The target is the archaeal protein VapC9.

Target sequence: MQTVVLDTNALLMPFEIKMNLDLELKGLLGDFRCVVPGPLIGELKHLDHKYAKAALQLARKYDIVQTTRSGDDAVIDVAIATNGYILTNDKKLRVAARKQQIPLIFLRSSTHLILEPAD

Starting minibinder sequence: SPMLEFLLRVSIKNLVFFRNSFRYARAQGIDKRIQRFFKRNTRFFAHLTRFLMRKLEEEDAANQ

Predicted complex (target, then binder):
């Protein structure tokens, strides 16, 4: 069972580009589960975005993992704690994840997910 | 470049195939030599994928 940690942009993505997230992730990982860092729930509640409410509903379907830091730090901390992948389209977070040797999943060419294994 | 994009997609498909094959072979207790073959190919395509990703990102940066 592979764990996938979702950031805010990852939760918005299925609504922005009409992607079946579960189908894409199953193709890359086989058996998987998605988790959401607890602090991101608050971010979504206050986010001014067309799909913020839909993303919040999606996030609540997954396991919520509590952590003390917020933002990108929360995502990193949860990925380390769960030995998981980070799914994100944020370039800064990808760089930070690589430095921590955390494997990545992200959108390429606005069309499909790719998997980047850790060193 | 369309060539780097293609090679990356092929490398990821092979990575997924060999990783799933390794997990299946280990779970079913299939011959250790076969397990090692799948594991070695998984490692090869993991390295290739990281290499291709780096090259593609360098190309993307140069085109900014």
């Amino acid at each position: 069972m592979q764990t996938v940690v979702l950031d805010t942009n990852a939760l918005l993505m299925p609504f922005e580009i009409k992607m079946n997230l579960d189908l894409e992730l199953k193709g890359l990982l086989g058996d998987f589960r998605c988790v959401v860092p607890g602090p991101l729930i608050g971010e979504l509640k206050h986010l001014d975005h067309k799909y913020a409410k839909a993303a919040l509903q999606l996030a609540r379907k997954y396991d919520i993992v509590q952590t003390t830091r917020s933002g990108d730090d929360a995502v990193i901390d949860v990925a380390i704690a769960t030995n998981g992948y980070i799914l994100t389209n944020d370039k800064k977070l990808r760089v930070a994840a690589r430095k921590q040797q955390i494997p990545l999943i992200f959108l390429r060419s606005s069309t499909h997910l790719i998997l980047e294994p850790a060193d | 470049s369309p060539m780097l994009e293609f090679l990356l997609r092929v490398s990821i498909k092979n990575l997924v195939f060999f990783r799933n094959s390794f997990r299946y072979a280990r779970a079913q207790g299939i011959d250790k030599r076969i397990q090692r073959f799948f594991k070695r190919n998984t490692r090869f395509f993991a390295h290739l994928t990281r290499f291709l990703m780096r090259k593609l990102e360098e190309e993307d940066a140069a085109n900014q």

All structures and binding effects described here come from computational prediction, not from measurement.

The first candidate sets the binder mutation E5→R against the parent sequence (the best design so far, initially the starting one), and predicted binding favors the parent. In the binder's first helix, E5 forms a salt bridge with target R108. With arginine there, no reliable complex is modelled, plausibly because an attraction has become a repulsion between positive charges.

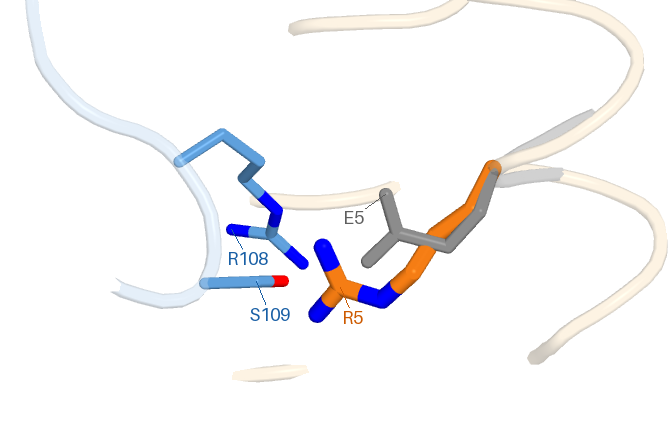
E5→R overlaid on the parent's pose near target R108 and S109, with the old side chain gray, the new one orange and target residues blue. Throughout, dashed lines are the polar contacts of just the one model drawn; the text follows the consensus of the predictions, so the two can differ.

The V16→P candidate's predicted affinity is seemingly lower than that of the parent sequence. V16, in the first helix, rests against target L28, whereas the proline variant has no dependable placement. Proline lacks a backbone amide hydrogen and probably distorts the helix.

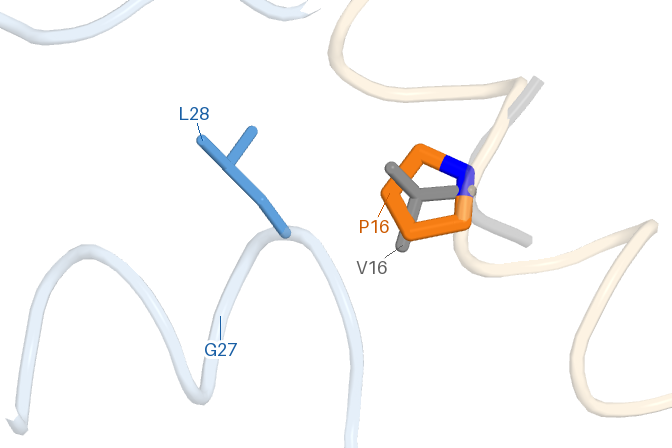
V16→P overlaid on the parent's pose, beside target G27 and L28.

V16→Y likely disfavors complex formation, according to the model. Valine's contact with target L28 again gives way to an uncertain binding mode. Tyrosine may be too bulky for a site that accommodates a small hydrophobic side chain.

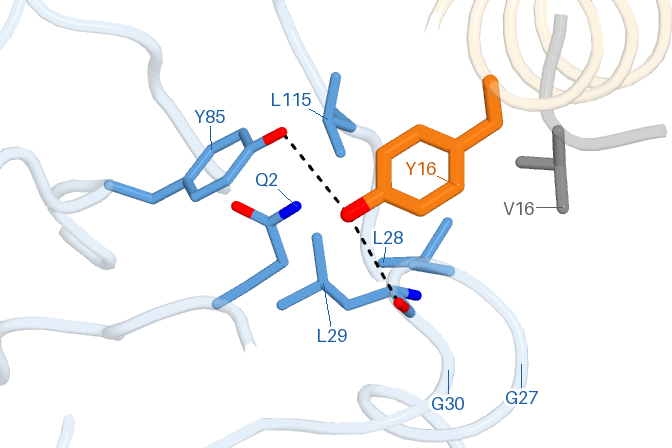
V16→Y among target residues including L28, L29, Y85 and L115.

Given R19→E, the model expects greatly improved binding, and this candidate becomes the parent sequence. In the first helix, R19 hydrogen-bonds to target Y85, while E19 bonds to both Y85 and Q2. Elsewhere, binder L8 and I12 gain packing against target I114 and L115, respectively, and binder K13 bonds to the backbone of target G27. Binder R9 loses target H112, and binder E57 loses its salt bridge to target R98. Removing the long, positive arginine may let the helix settle more favorably.

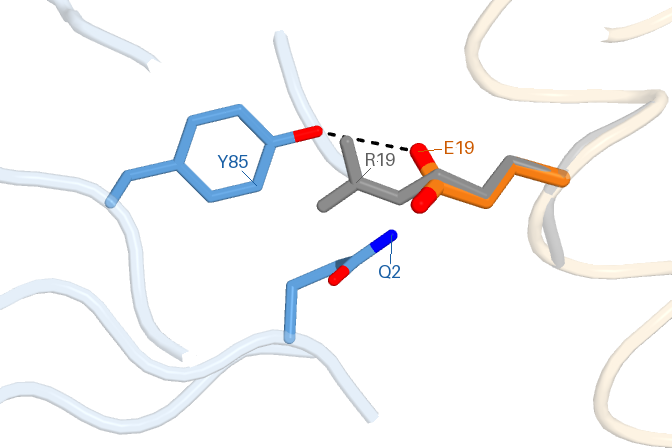
R19→E with target Q2 and Y85, the earlier binder overlaid on the candidate's pose.

M53→I versus the parent sequence gives the advantage in predicted binding to the candidate, which is carried forward. In the second helix, M53 contacts target F106, I114 and E116, and isoleucine keeps the latter two. Binder R50 gains packing against target A118, while binder E57 regains its salt bridge to target R98 but approaches the like-charged target E116. The shorter, less flexible isoleucine may fit this surface more snugly.

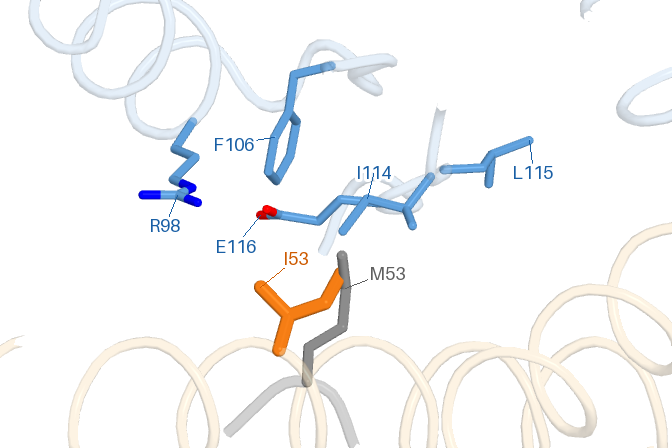
M53→I with target R98, F106 and I114 through E116.

The modelled affinity of the R23→E candidate appears about the same as that of the parent sequence, which is retained. R23, in the first helix, only grazes target Q2, and glutamate makes no lasting contact. The position seems too peripheral for a charge reversal to matter.

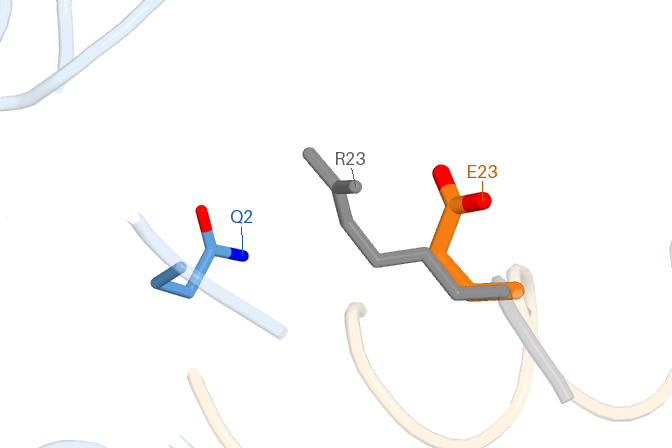
R23→E beside target Q2.

L56→F is predicted to strongly disfavor complex formation. Both leucine and phenylalanine at this second-helix position lie against target R108, so the contacts do not explain the loss. The larger, rigid ring may simply fit poorly there.

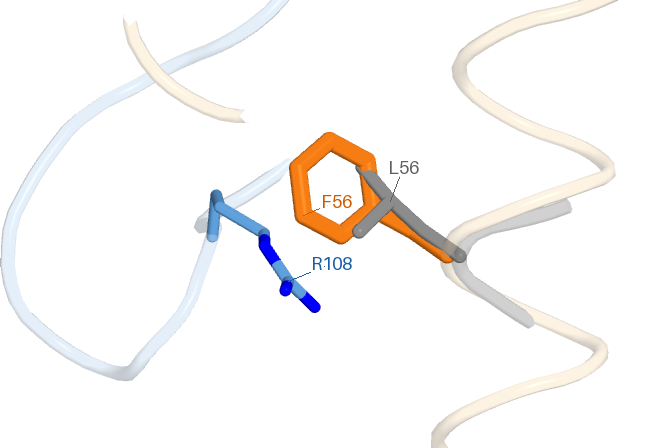
L56→F beside target R108.

With T49→W, the model expects sharply diminished binding. T49, in the second helix, sits against target P117, and the tryptophan variant cannot be placed with confidence. The helix probably passes too close to the target here to admit an indole ring.

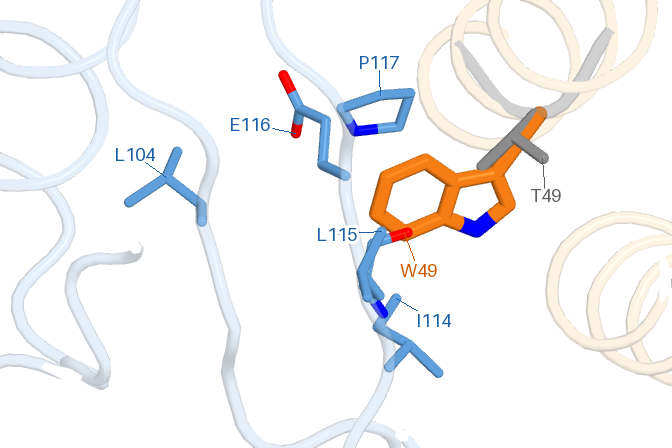
T49→W overlaid on the parent's pose, with target L104 and I114 through P117.

R23→S against the parent sequence is roughly a tie in computed binding, so the parent stays. Serine gives up arginine's marginal contact with target Q2 and forms no stable replacement. As with glutamate, the result suggests that this side chain contributes little.

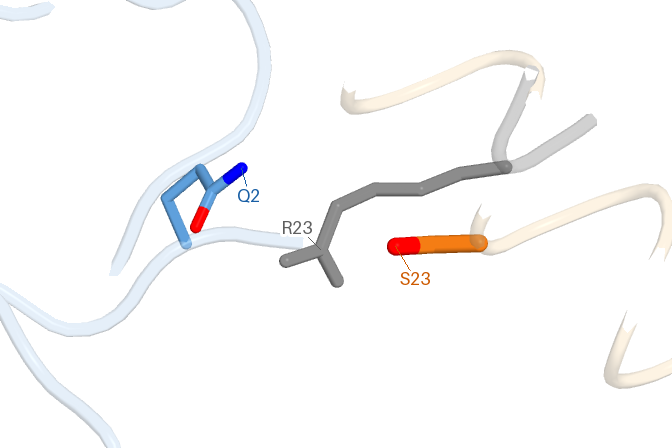
R23→S beside target Q2.

The I53→E candidate seemingly has far lower predicted affinity than the parent sequence. I53 packs against target I114 and E116, but glutamate yields no well-defined complex. A carboxylate would be poorly solvated beside the hydrophobic I114 and repelled by E116, which could account for the loss.

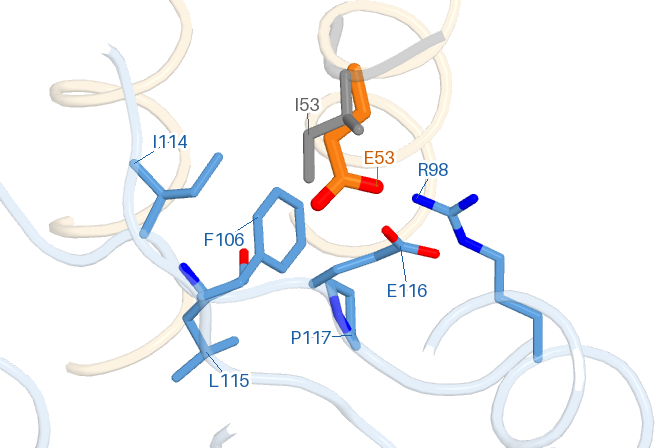
I53→E overlaid on the parent's pose, with target R98, F106 and I114 through P117.

L15→H likely favors complex formation in the model, and the mutation joins the parent sequence. Histidine preserves leucine's contact from the first helix to target P117. The hydrogen bond from binder E19 to target Q2, evidently variable between models, reappears, and binder E57 no longer lies close to the like-charged target E116. Aromatic rings often pack well against proline, although these indirect changes could equally explain the gain.

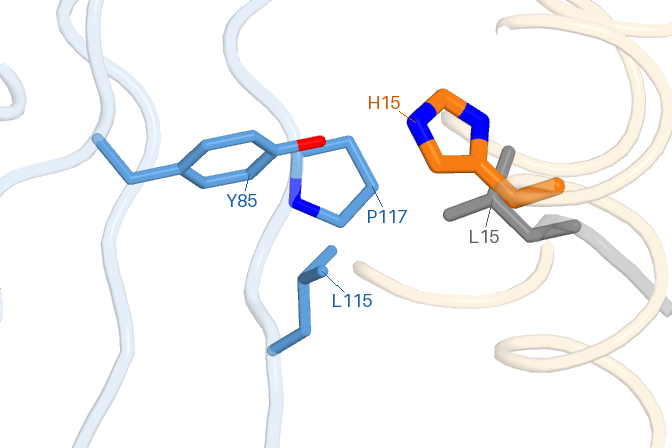
L15→H with target Y85, L115 and P117.

Given L56→A, binding is expected to be essentially unaltered, and the parent sequence is kept. Leucine leans on target R108, which alanine scarcely reaches. That packing therefore seems dispensable, and the position tolerates a smaller side chain much better than the bulkier phenylalanine.

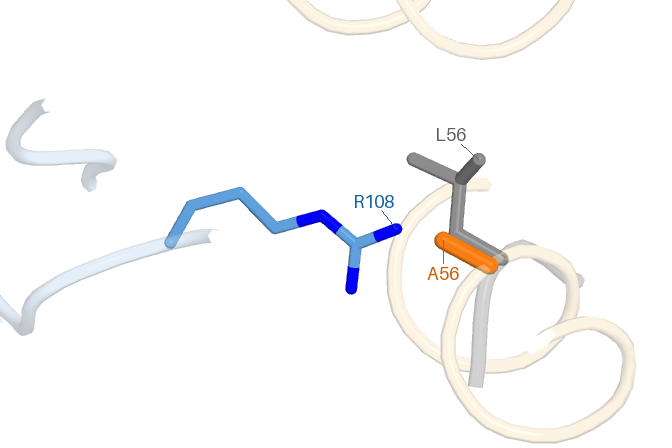
L56→A beside target R108.

Between L56→P and the parent sequence, the advantage in predicted binding goes to the parent. Proline loses the contact with target R108, and binder D60 loses its salt bridge to the same residue. Binder E19 also loses its bonds to target Q2 and Y85. In exchange, binder K13 bonds to the backbone of target G27, and binder R54 pairs with target E116 while nearing the positive target R98. Since alanine is tolerated, distortion of the second helix is the probable cause.

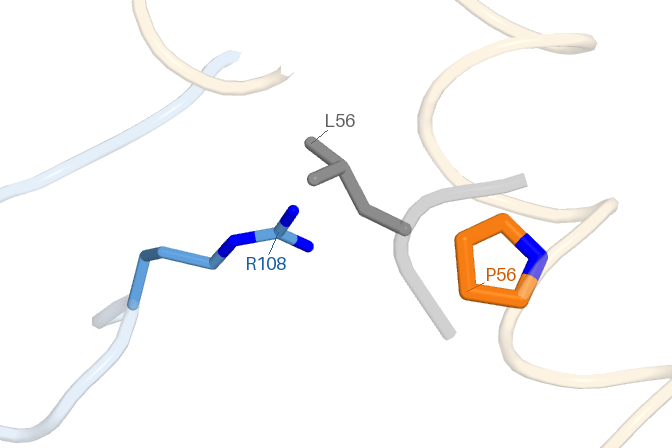
L56→P beside target R108.

The computed affinity of the I53→A candidate appears far below that of the parent sequence. Alanine loses isoleucine's packing against target I114 and only brushes target E116. Together with the methionine and glutamate results, this suggests that position 53 needs substantial hydrophobic bulk.

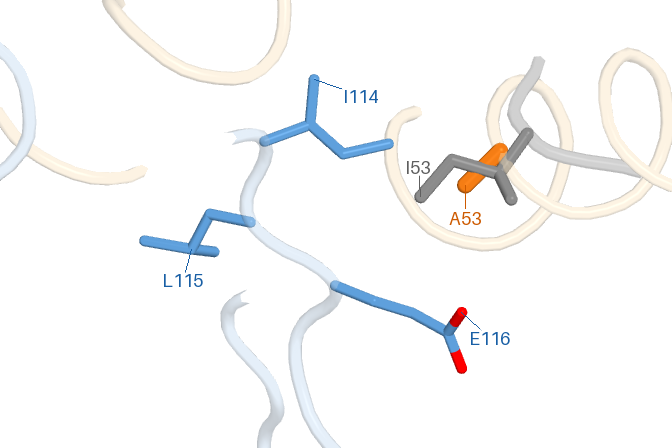
I53→A with target I114, L115 and E116.

R50→D likely disfavors complex formation, by a large predicted margin. From the second helix, R50 lies along target P117 and D119 and hydrogen-bonds to the backbone of target A118. The aspartate variant has no trustworthy bound structure. Its short side chain probably cannot replace these contacts, and its charge would oppose the acidic end of the target chain.

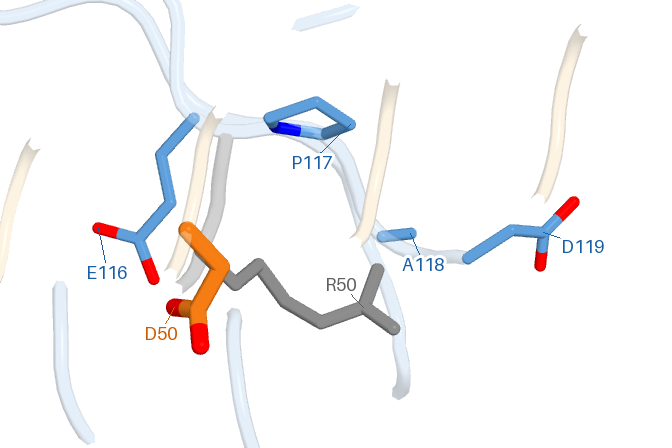
R50→D overlaid on the parent's pose, with target E116 through D119.

For L8→F, the model expects diminished binding. Phenylalanine keeps leucine's contact from the first helix to target I114, but binder I12 and I53 both lose theirs. Binder N20 also loses a hydrogen bond to the backbone of target L29, while binder K13 gains one to that of target G27. The ring appears to crowd its neighbors away from a shared hydrophobic site.

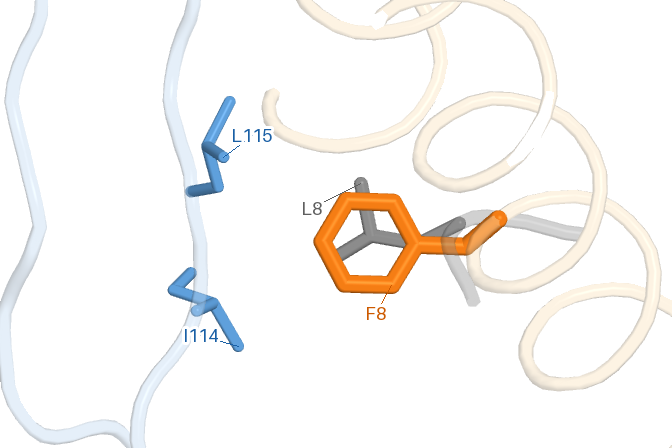
L8→F with target I114 and L115.

R50→A versus the parent sequence leaves the parent ahead in modelled binding. Alanine gives up the packing against target P117 and the bond to target A118, and only skims target D119, which binder H47 now contacts. The penalty is milder than with aspartate, consistent with a cost for losing arginine's contacts and a further cost for adding negative charge.

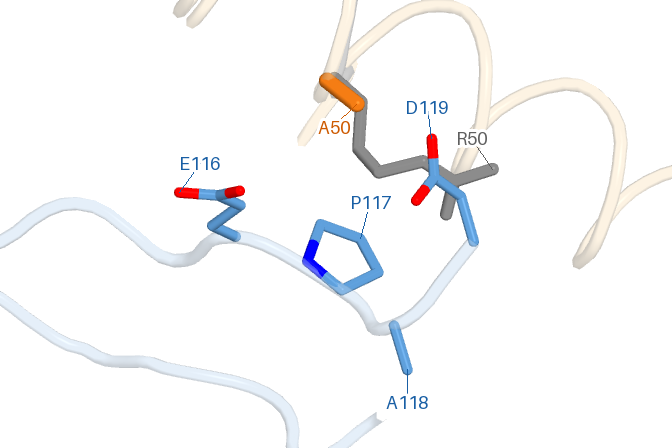
R50→A with target E116 through D119.

The E19→I candidate's predicted affinity seems about equal to that of the parent sequence, so glutamate stays. Isoleucine cannot form glutamate's hydrogen bonds to target Q2 and Y85 and makes only glancing contact with Q2. The large gain from R19→E may therefore owe more to removing arginine than to those bonds.

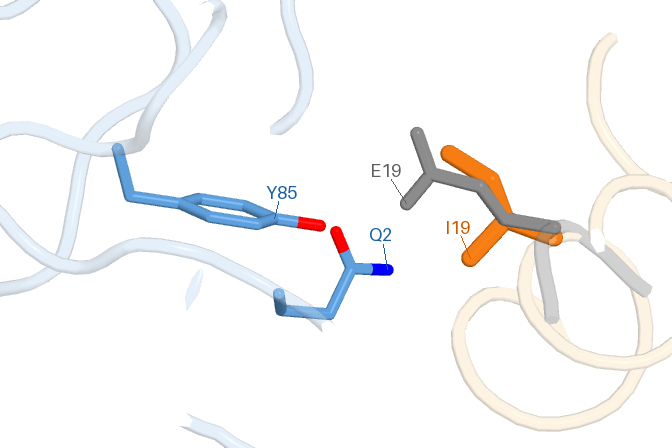
E19→I with target Q2 and Y85.

The best design overall is L15→H/R19→E/M53→I. It has a confidently modelled interface and is predicted to bind far better than the starting sequence.

Final sequence: SPMLEFLLRVSIKNHVFFENSFRYARAQGIDKRIQRFFKRNTRFFAHLTRFLIRKLEEEDAANQ

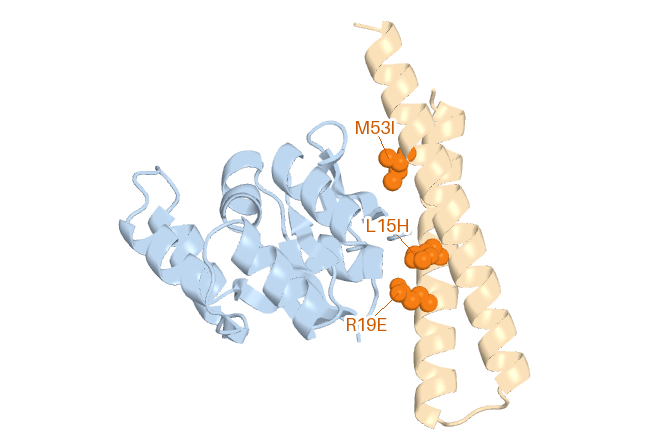
The final complex, with the target pale blue, the binder pale orange and the side chains from L15→H/R19→E/M53→I as orange spheres.

The predictions favor a binder whose two helices meet the target's I114 to D119 segment. Target I114 is best served by aliphatic side chains at binder positions 8, 12 and 53, with isoleucine preferred to methionine at 53. Target P117 is surrounded by binder H15, the small A46 and T49, and R50, whose long, positive side chain also reaches target A118 and D119. Acidic residues at binder positions 5 and 60 pair with target R108, and the compact binder V16 suits the surface near target L28 and L29. Binder position 19 does about equally well with glutamate or isoleucine, 56 accepts leucine or alanine, and 23 is permissive.

The predictions disfavor arginine at binder positions 5 and 19, acidic residues or alanine at 50 and 53, proline within the helices at 16 and 56, and bulky aromatic side chains at 8, 16, 49 and 56.